# A nanobody against a small zinc finger protein

The starting design is a nanobody whose framework lies along an exposed strand of its target, a small CPxCG-related zinc finger protein from Achromobacter.

Target sequence: MATCNDCSAIEPDKRGAAGHPHLVSLGEVRSMEAARKGARQELFVCARCDTEWEYTHDKRDETAGWRRVQPAREHTRG

Starting nanobody: DVQLQESGGGLVQAGGSLRLSCAASGSLSSFRAVGWWRQAPGKEREFVARINSRGDTLLADSVKGRFTISIDSAENTLALQMNRLKPEDTAVYYCFALREELYWGQGTQVTVSS

Folding the sequences together gives this model.
């Protein structure tokens, strides 16, 4: 699927950056790394282009915010 | 409207297994994403797993290696195989399906005793 213009406009790695109206929350993503830092992550899917995003809620990290989710396929890096 | 119905929950001892099923009124392969989230009392809903429109799976770190998500196209059901269950897996499990809007079922209780 091609990334839509709204997803292309998201500014990644910036706390407080806006998303867009077609992002649909799939719920909180809990991890030990995030819990240690007191951060919370939430998974979204764009209802227009299927691009997936995580939003990291971390008030102490200005580079928190939107990040594209890597595909679940195997990564063959040795 | 999309109708989703979960089944397969119950009480199980730690280390045990359960298989959850979700029947849908529309073809599951037509959605952008189908999957599961869970909610324990007093907590926000937690993502568990999804299959996207390309057939790729994503599982939460807390369940990787223990849970498997799949679609049975012939029966039009979404399944969650849950192995090596822990007490912290105790929650109401909901299946969801995303097209233009997000749909979810009524939930099925999973209780894991220690």
């Amino acid at each position: 699927m091609a990334t839509c213009n709204d997803c292309s406009a998201i500014e990644p790695d910036k706390r407080g950056a806006a998303g867009h109206p077609h992002l649909v929350s799939l719920g909180e993503v809990r991890s030990m790394e995030a819990a240690r830092k007191g951060a919370r992550q939430e998974l979204f899917v764009c209802a227009r282009c299927d691009t997936e995003w995580e939003y990291t809620h971390d008030k102490r990290d200005e580079t928190a915010g939107w990040r594209r989710v890597q595909p679940a396929r195997e990564h063959t890096r040795g | 409207d999309v109708q989703l119905q979960e089944s397969g929950g119950g009480l199980v001892q730690a280390g045990g297994s359960l298989r959850l099923s979700c029947a849908a009124s529309g073809s599951l392969s037509s959605f952008r994403a189908v999957g599961w989230w869970r909610q324990a009392p007093g907590k926000e809903r937690e993502f568990v797993a999804r299959i996207n429109s390309r057939g790729d799976t994503l599982l939460a770190d807390s369940v990787k290696g223990r849970f498997t998500i799949s679609i049975d196209s012939a029966e039009n059901t979404l399944a969650l195989q849950m192995n090596r269950l822990k007490p912290e897996d105790t929650a109401v499990y909901y299946c969801f399906a995303l097209r233009e809007e997000l749909y979810w079922g009524q939930g099925t209780q999973v209780t894991v005793s220690s």

Numbering runs sequentially along each chain, without an antibody scheme. Binder Arg45 and Phe47 form backbone hydrogen bonds with target Glu28, while binder Phe47, Phe96, Leu98 and Leu102 cover a hydrophobic patch that includes target Val24, Leu26, Leu43 and Val45. Nearby, binder Arg32 and Arg50 form salt bridges with target Asp50 and Glu52, respectively.

Every structure and outcome here is a computed prediction, untested by experiment. Each variant makes replacements in the running best and is compared with it, and only improvements are carried forward.

## The hydrophobic patch and CDR2

Binder Arg54 has no steady target contact, while Leu98 rests against target Val24 and Val45. Does p.Arg54Ile/p.Leu98Gln leave predicted binding unchanged?

No, it drops sharply, and the complex cannot be modelled reliably. A polar amide probably suits two valines poorly, although the lost arginine may also matter.

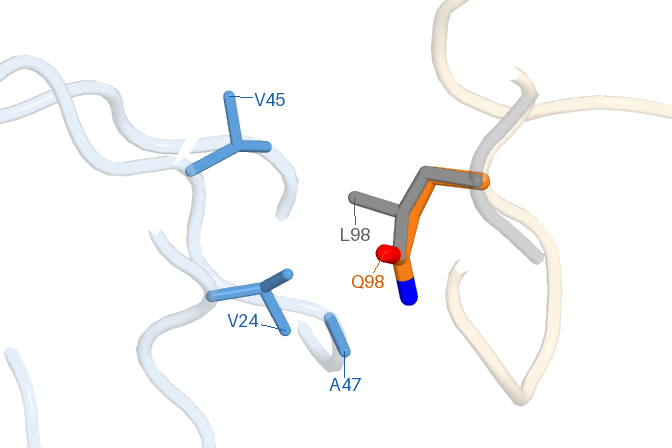
Binder p.Leu98Gln is laid onto the earlier pose near target Val24, Val45 and Ala47, with the old side chain gray, the new one orange and target residues blue. Throughout, dashed lines are the polar contacts of just the one model drawn; a bond that most other predictions lack is treated as absent in the text.

Binder Gly55 and Asp56 in CDR2 make no lasting contact with the target. Is p.Gly55Arg/p.Asp56Ser a predicted help, a hindrance or neither?

A help, and this becomes the running best. Arg55 finds no partner, and Ser56 only grazes target Glu74. The contacts explain little, but a more positive loop may suit this acidic neighbor.

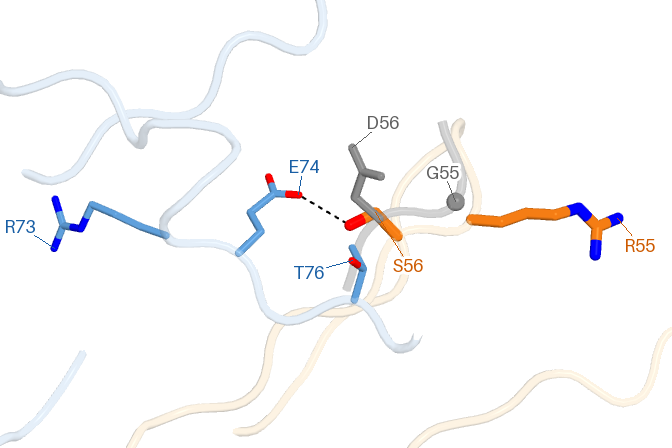
Binder p.Gly55Arg/p.Asp56Ser is shown with target Arg73, Glu74 and Thr76.

Binder Arg50 now forms salt bridges with target Glu52 and Glu74, and Glu100 brushes target Ala47. If the binder carried p.Arg50His/p.Glu100Phe, would predicted binding get stronger?

No, it would weaken greatly, with no dependable pose. Histidine is shorter and mostly neutral, so it probably cannot hold both glutamates, though Phe100 may contribute.

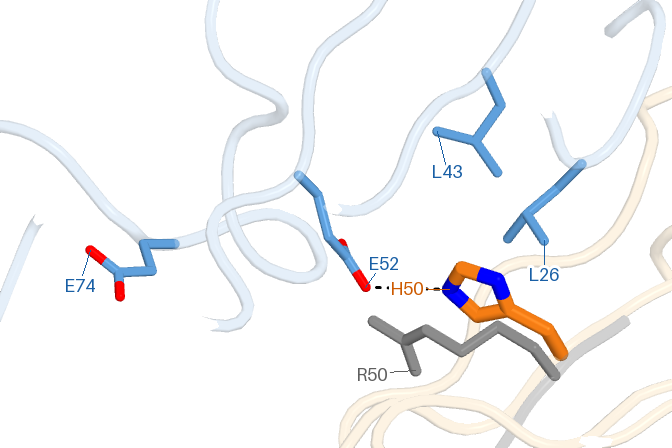
Binder p.Arg50His is shown with target Leu26, Leu43, Glu52 and Glu74.

Binder Ser56 lightly touches target Glu74, and Glu101 has no steady partner. Does p.Ser56Lys/p.Glu101Ser make the modelled binding better?

No, it is much worse. Neither new residue holds a target contact, and the contacts do not explain so large a loss.

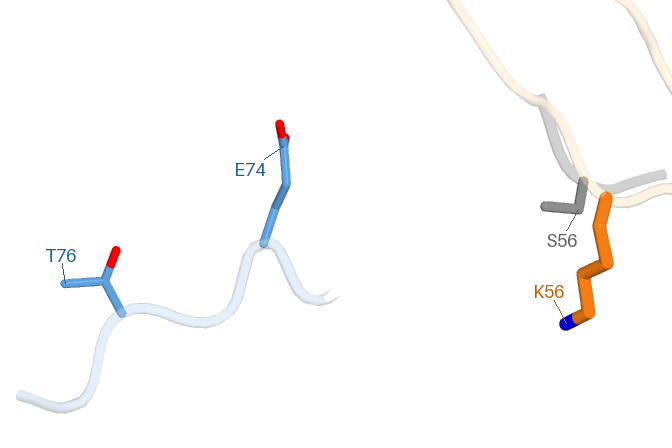
Binder p.Ser56Lys is shown with target Glu74 and Thr76.

Binder Ser53 hydrogen-bonds to target Asp50, and Leu58 skims target Leu43 and Glu74. Does predicted binding stay the same with p.Ser53Asn/p.Leu58Arg?

No, it goes down. Asn53 keeps the hydrogen bond, while Arg58 lies against target Leu43 and forms a salt bridge with target Glu54. Burying part of a charged side chain beside leucine may cost more than the bridge returns.

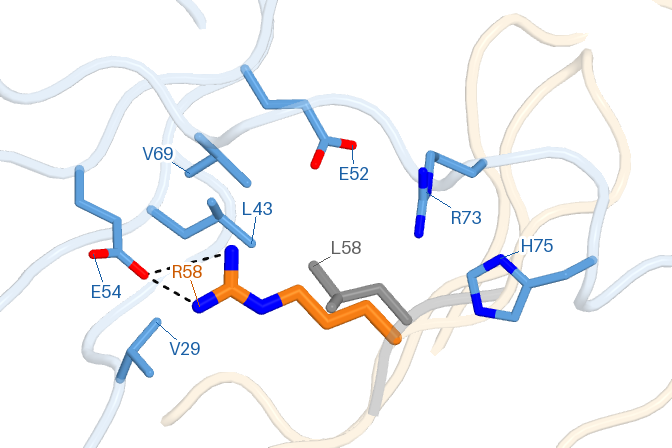
Binder p.Leu58Arg is shown with target residues including Leu43, Glu52 and Glu54.

## The CDR3 edge and the CDR2 flank

Binder Asn52 has no steady contact, and Leu102 in CDR3 sits against target Val24. What is the predicted verdict on p.Asn52Ile/p.Leu102Val?

A large hindrance, leaving the binder's placement uncertain. Valine may be too short to cover target Val24, or isoleucine may disturb CDR2.

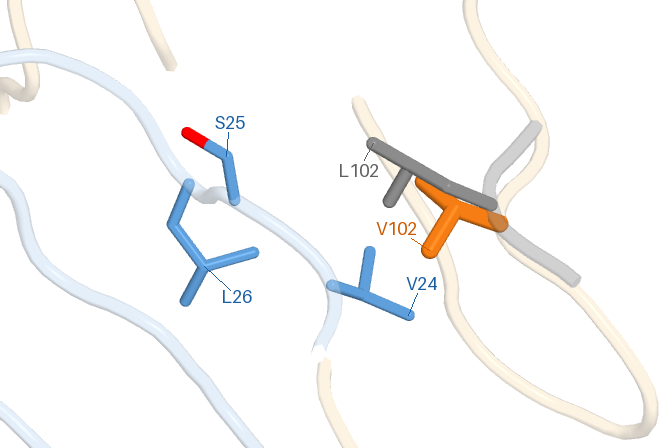
Binder p.Leu102Val is laid onto the earlier pose beside target Val24, Ser25 and Leu26.

Binder Arg99 just reaches target Ala47, while Leu102 covers target Val24. Would p.Arg99Asp/p.Leu102Met strengthen the computed binding?

No, it would weaken sharply, again without a reliable pose. Methionine keeps the hydrophobic character, so leucine's shape may matter, but the charge reversal at 99 could equally be responsible.

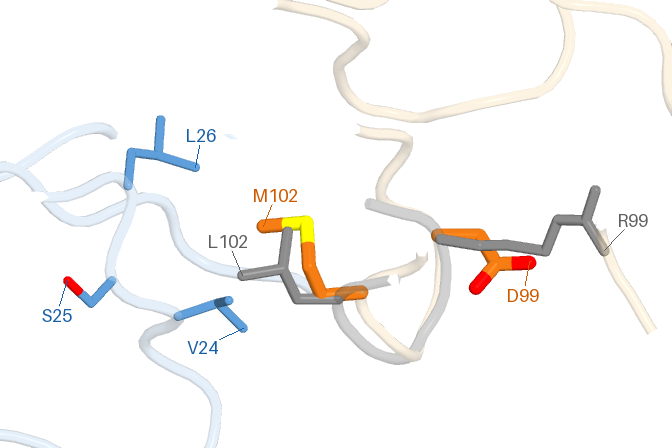
Binder p.Arg99Asp/p.Leu102Met is shown with target Val24, Ser25 and Leu26.

Binder Ser56 and Leu58 both graze target Glu74, Leu58 also brushes target Leu43, and Leu102 meets target Val24. Is the binder predicted to do better with p.Ser56Ile/p.Leu58Arg/p.Leu102Ile?

No, it does far worse, and no trustworthy complex emerges. Both Arg58 and changes at 102 have appeared in earlier losses, suggesting that the two leucines fit their sites, though neither is tested alone.

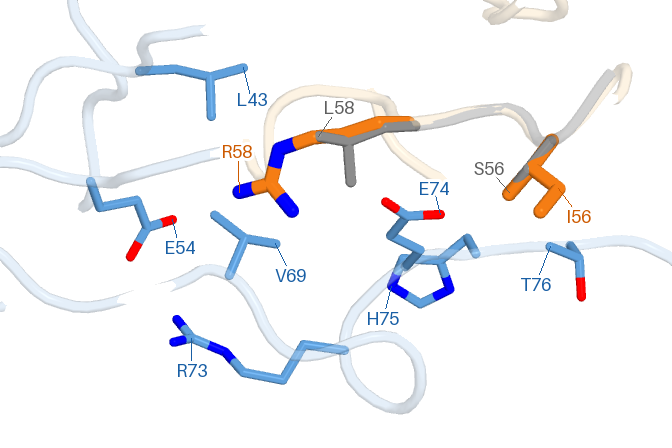
Binder p.Ser56Ile/p.Leu58Arg is laid onto the earlier pose near target Leu43, Glu54 and Glu74.

Binder Ser53 bonds to target Asp50, and Leu58 lies lightly against target Leu43 and Glu74. Does p.Ser53Gly/p.Leu58Tyr leave modelled binding where it is?

No, it falls steeply, and the pose is unresolved. Glycine removes the hydrogen-bonding hydroxyl and may loosen the loop, while tyrosine may be too bulky for its site.

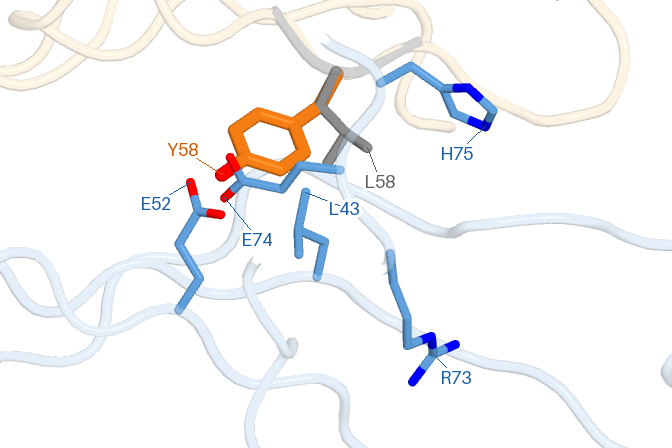
Binder p.Leu58Tyr is laid onto the earlier pose near target Leu43, Glu52, Arg73 and Glu74.

## CDR1 and the acidic residues

Binder Arg32 forms a salt bridge with target Asp50, lies against target Ala47 and Arg48, and hydrogen-bonds to their backbones. Binder Glu100 grazes the same alanine. Is p.Arg32Lys/p.Glu100Asp expected to help, hinder or do neither?

It hinders. Lys32 keeps the salt bridge but loses the backbone bonds, and Asp100 has no steady contact. Charge alone seems insufficient at 32, where arginine's branched tip can bond to several partners at once.

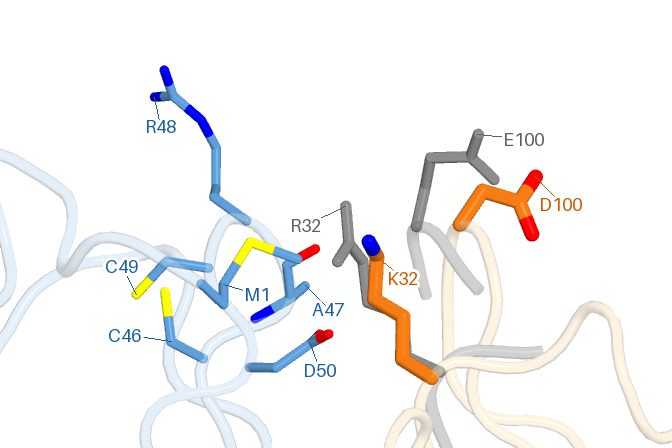
Binder p.Arg32Lys/p.Glu100Asp is shown with target residues including Ala47, Arg48 and Asp50.

Binder Ser29 and Ala33 in CDR1 have no steady partners, and Ser56 brushes target Glu74. With p.Ser29Phe/p.Ala33Pro/p.Ser56Lys, would predicted binding get stronger?

Yes, it would, giving a new running best. Phe29 makes no steady contact, but Pro33 settles against target Val45, and Lys56 lies along target Glu74, His75 and Thr76. Binder Trp37 gains contact with target Leu26 and binder Asn52 bonds to target Glu74, although binder Arg32 and Leu98 lose some packing. Lys56 also appeared in a large loss, so its value probably depends on its companions, perhaps a proline that stiffens CDR1.

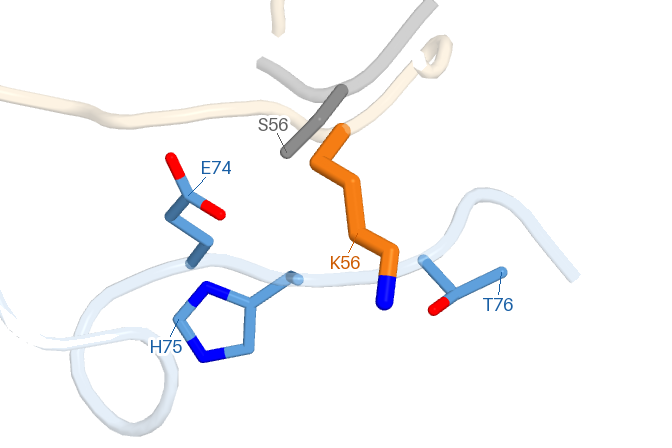
Binder p.Ser56Lys is shown with target Glu74, His75 and Thr76.

Binder Arg32 holds target Asp50 and the Ala47 backbone, Asn52 bonds to target Glu74, and Lys56 lines target Glu74 to Thr76. Does p.Arg32His/p.Asn52Asp/p.Lys56Gly improve predicted binding?

No, it worsens it. His32 only skims target Val45 and Asp50, while Asp52 and Gly56 lose their contacts. Binder Arg54 picks up a salt bridge to target Asp50, apparently too little to offset a more negative surface facing acidic residues.

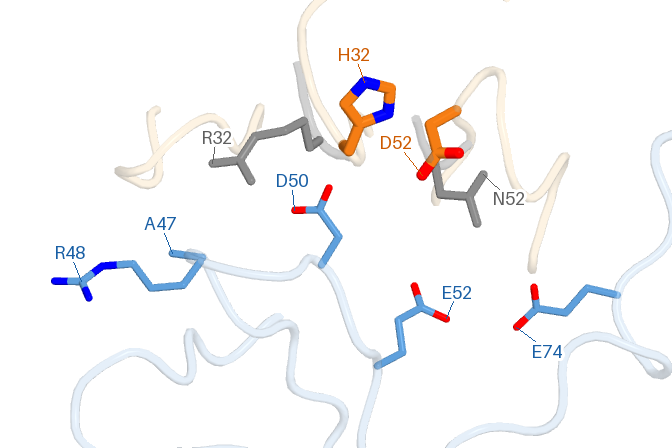
Binder p.Arg32His/p.Asn52Asp is shown with target Ala47, Arg48, Asp50, Glu52 and Glu74.

## CDR3 and the target's C-terminal tail

Binder Glu100 and Glu101 in CDR3 have no steady target contacts. Does p.Glu100Gly/p.Glu101Ser leave computed binding unchanged?

No, it goes up, and this becomes the running best. Neither new residue holds a contact, but binder Arg32 bonds to the target's Arg48 backbone, and binder Leu98 trades target Val45 for Val24. The effect is probably indirect, through loop shape or reduced negative charge. Ser101 featured in an earlier loss, so context matters here too.

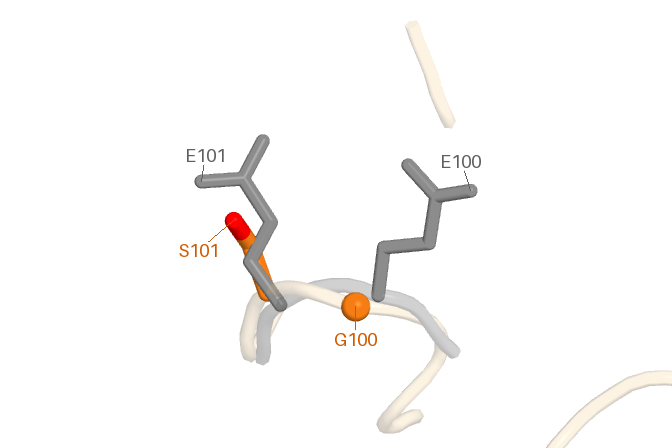
Binder p.Glu100Gly/p.Glu101Ser is shown, with no target residue close enough to be drawn.

Binder Thr57 makes a backbone hydrogen bond with target His75, and Phe96 rests on target Leu26. Is p.Thr57Asp/p.Phe96Gln a help, a hindrance or neither in the prediction?

A hindrance. Asp57 keeps the backbone bond and adds a salt bridge to target Arg77, while Gln96 touches target Leu26 and bonds to its backbone. However, binder Arg45 loses its backbone bond to target Glu28, and binder Arg32 its bond to target Arg48. The new polar contacts may not repay the loss of the aromatic ring.

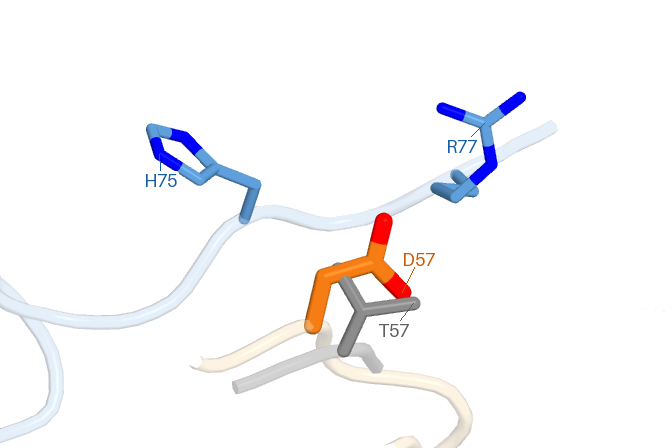
Binder p.Thr57Asp is shown with target His75 and Arg77.

Binder Arg55 sits near the like-charged target Arg77, Lys56 lies against target Glu74 and His75, and Gly100 has no steady contact. Would p.Arg55Gly/p.Lys56Ser/p.Gly100Glu give stronger predicted binding?

No, it would weaken instead. Gly55 and Glu100 have no partners, Ser56 only brushes the target's tail, and binder Arg32 loses its bond to target Arg48. Any relief from repulsion seems outweighed by lost packing and positive charge.

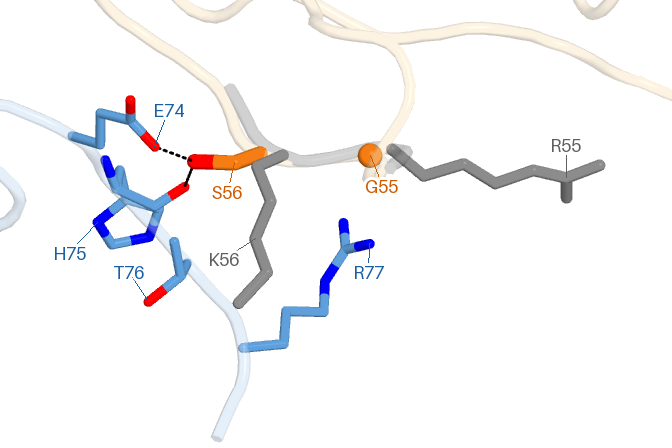
Binder p.Arg55Gly/p.Lys56Ser is shown with target Glu74, His75, Thr76 and Arg77.

Binder Thr57 pairs with the backbone of target His75, and Phe96 covers target Leu26. Does p.Thr57Arg/p.Phe96Tyr make modelled binding better?

No, it is far worse. Arg57 loses the backbone bond and merely grazes the tail. Tyr96 still meets target Leu26, but binder Leu98 leaves target Val24. Both the broken pairing and a hydroxyl in the hydrophobic patch could contribute.

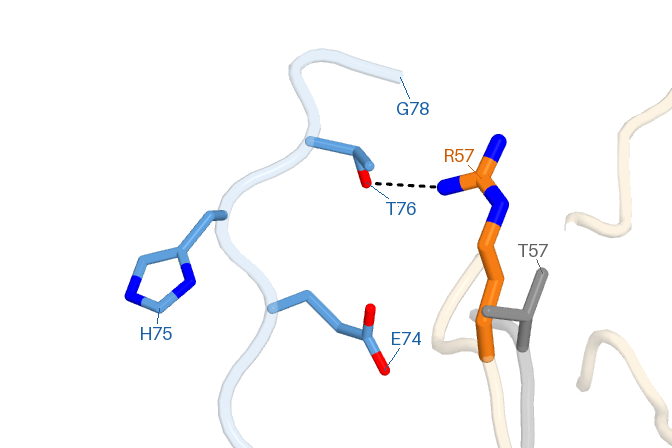
Binder p.Thr57Arg is shown with target Glu74, His75, Thr76 and Gly78.

Binder Arg55 lies near target Arg77, Leu58 against target Arg73, and Phe96 against target Leu26. Is predicted binding unchanged by p.Arg55Glu/p.Leu58Phe/p.Phe96Met?

No, it drops greatly, and the pose shifts. Glu55 finds no partner, Phe58 meets target Val69 instead, and Met96 stays on target Leu26. Binder Arg45 loses its backbone bond to target Glu28, suggesting that reshaping these hydrophobic side chains unsettles the framework's fit.

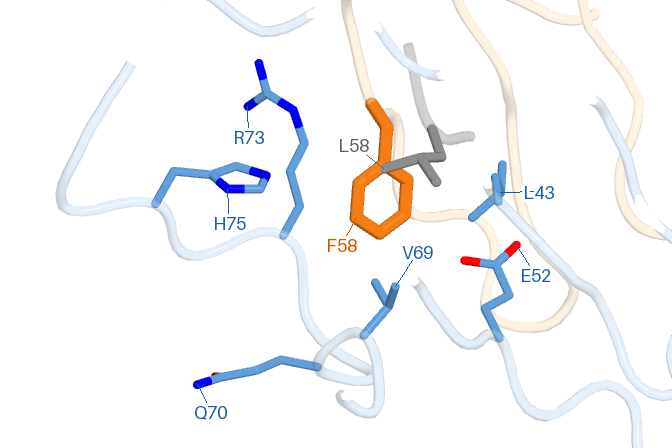
Binder p.Leu58Phe is shown with target residues including Leu43, Val69 and Arg73.

## The whole interface

The best design carries p.Ser29Phe/p.Ala33Pro/p.Gly55Arg/p.Asp56Lys/p.Glu100Gly/p.Glu101Ser relative to the start. It is predicted to bind far better, with a confidently modelled interface.

Final nanobody: DVQLQESGGGLVQAGGSLRLSCAASGSLFSFRPVGWWRQAPGKEREFVARINSRRKTLLADSVKGRFTISIDSAENTLALQMNRLKPEDTAVYYCFALRGSLYWGQGTQVTVSS

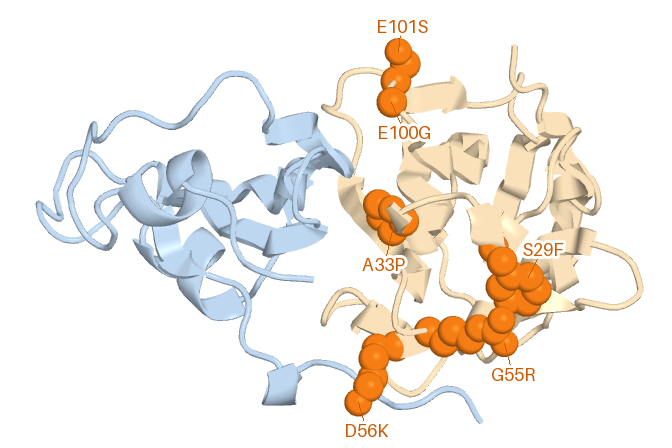
The final complex shows the target in pale blue, the binder in pale orange and the side chains that differ from the start as orange spheres.

The predictions favor keeping the backbone pairing of binder Arg45 and Phe47 with target Glu28, and of binder Thr57 with target His75. They favor nonpolar cover for the target's hydrophobic patch: Trp37, Phe47 and Phe96 over Leu26, Leu98 and Leu102 over Val24, and Pro33 against Val45.

For target Asp50, Glu52 and Glu74, they favor binder arginines at 32 and 50, supported by the small polar Asn52 and Ser53. A positive CDR2 and small neutral residues at binder positions 100 and 101 also feature in the best design.

They disfavor polar replacements in the hydrophobic patch, bulkier residues at binder position 58, and even conservative swaps at 32, 96 and 102. An added salt bridge is not enough if other contacts suffer. Because every variant combines replacements, each preference for a single position remains an inference.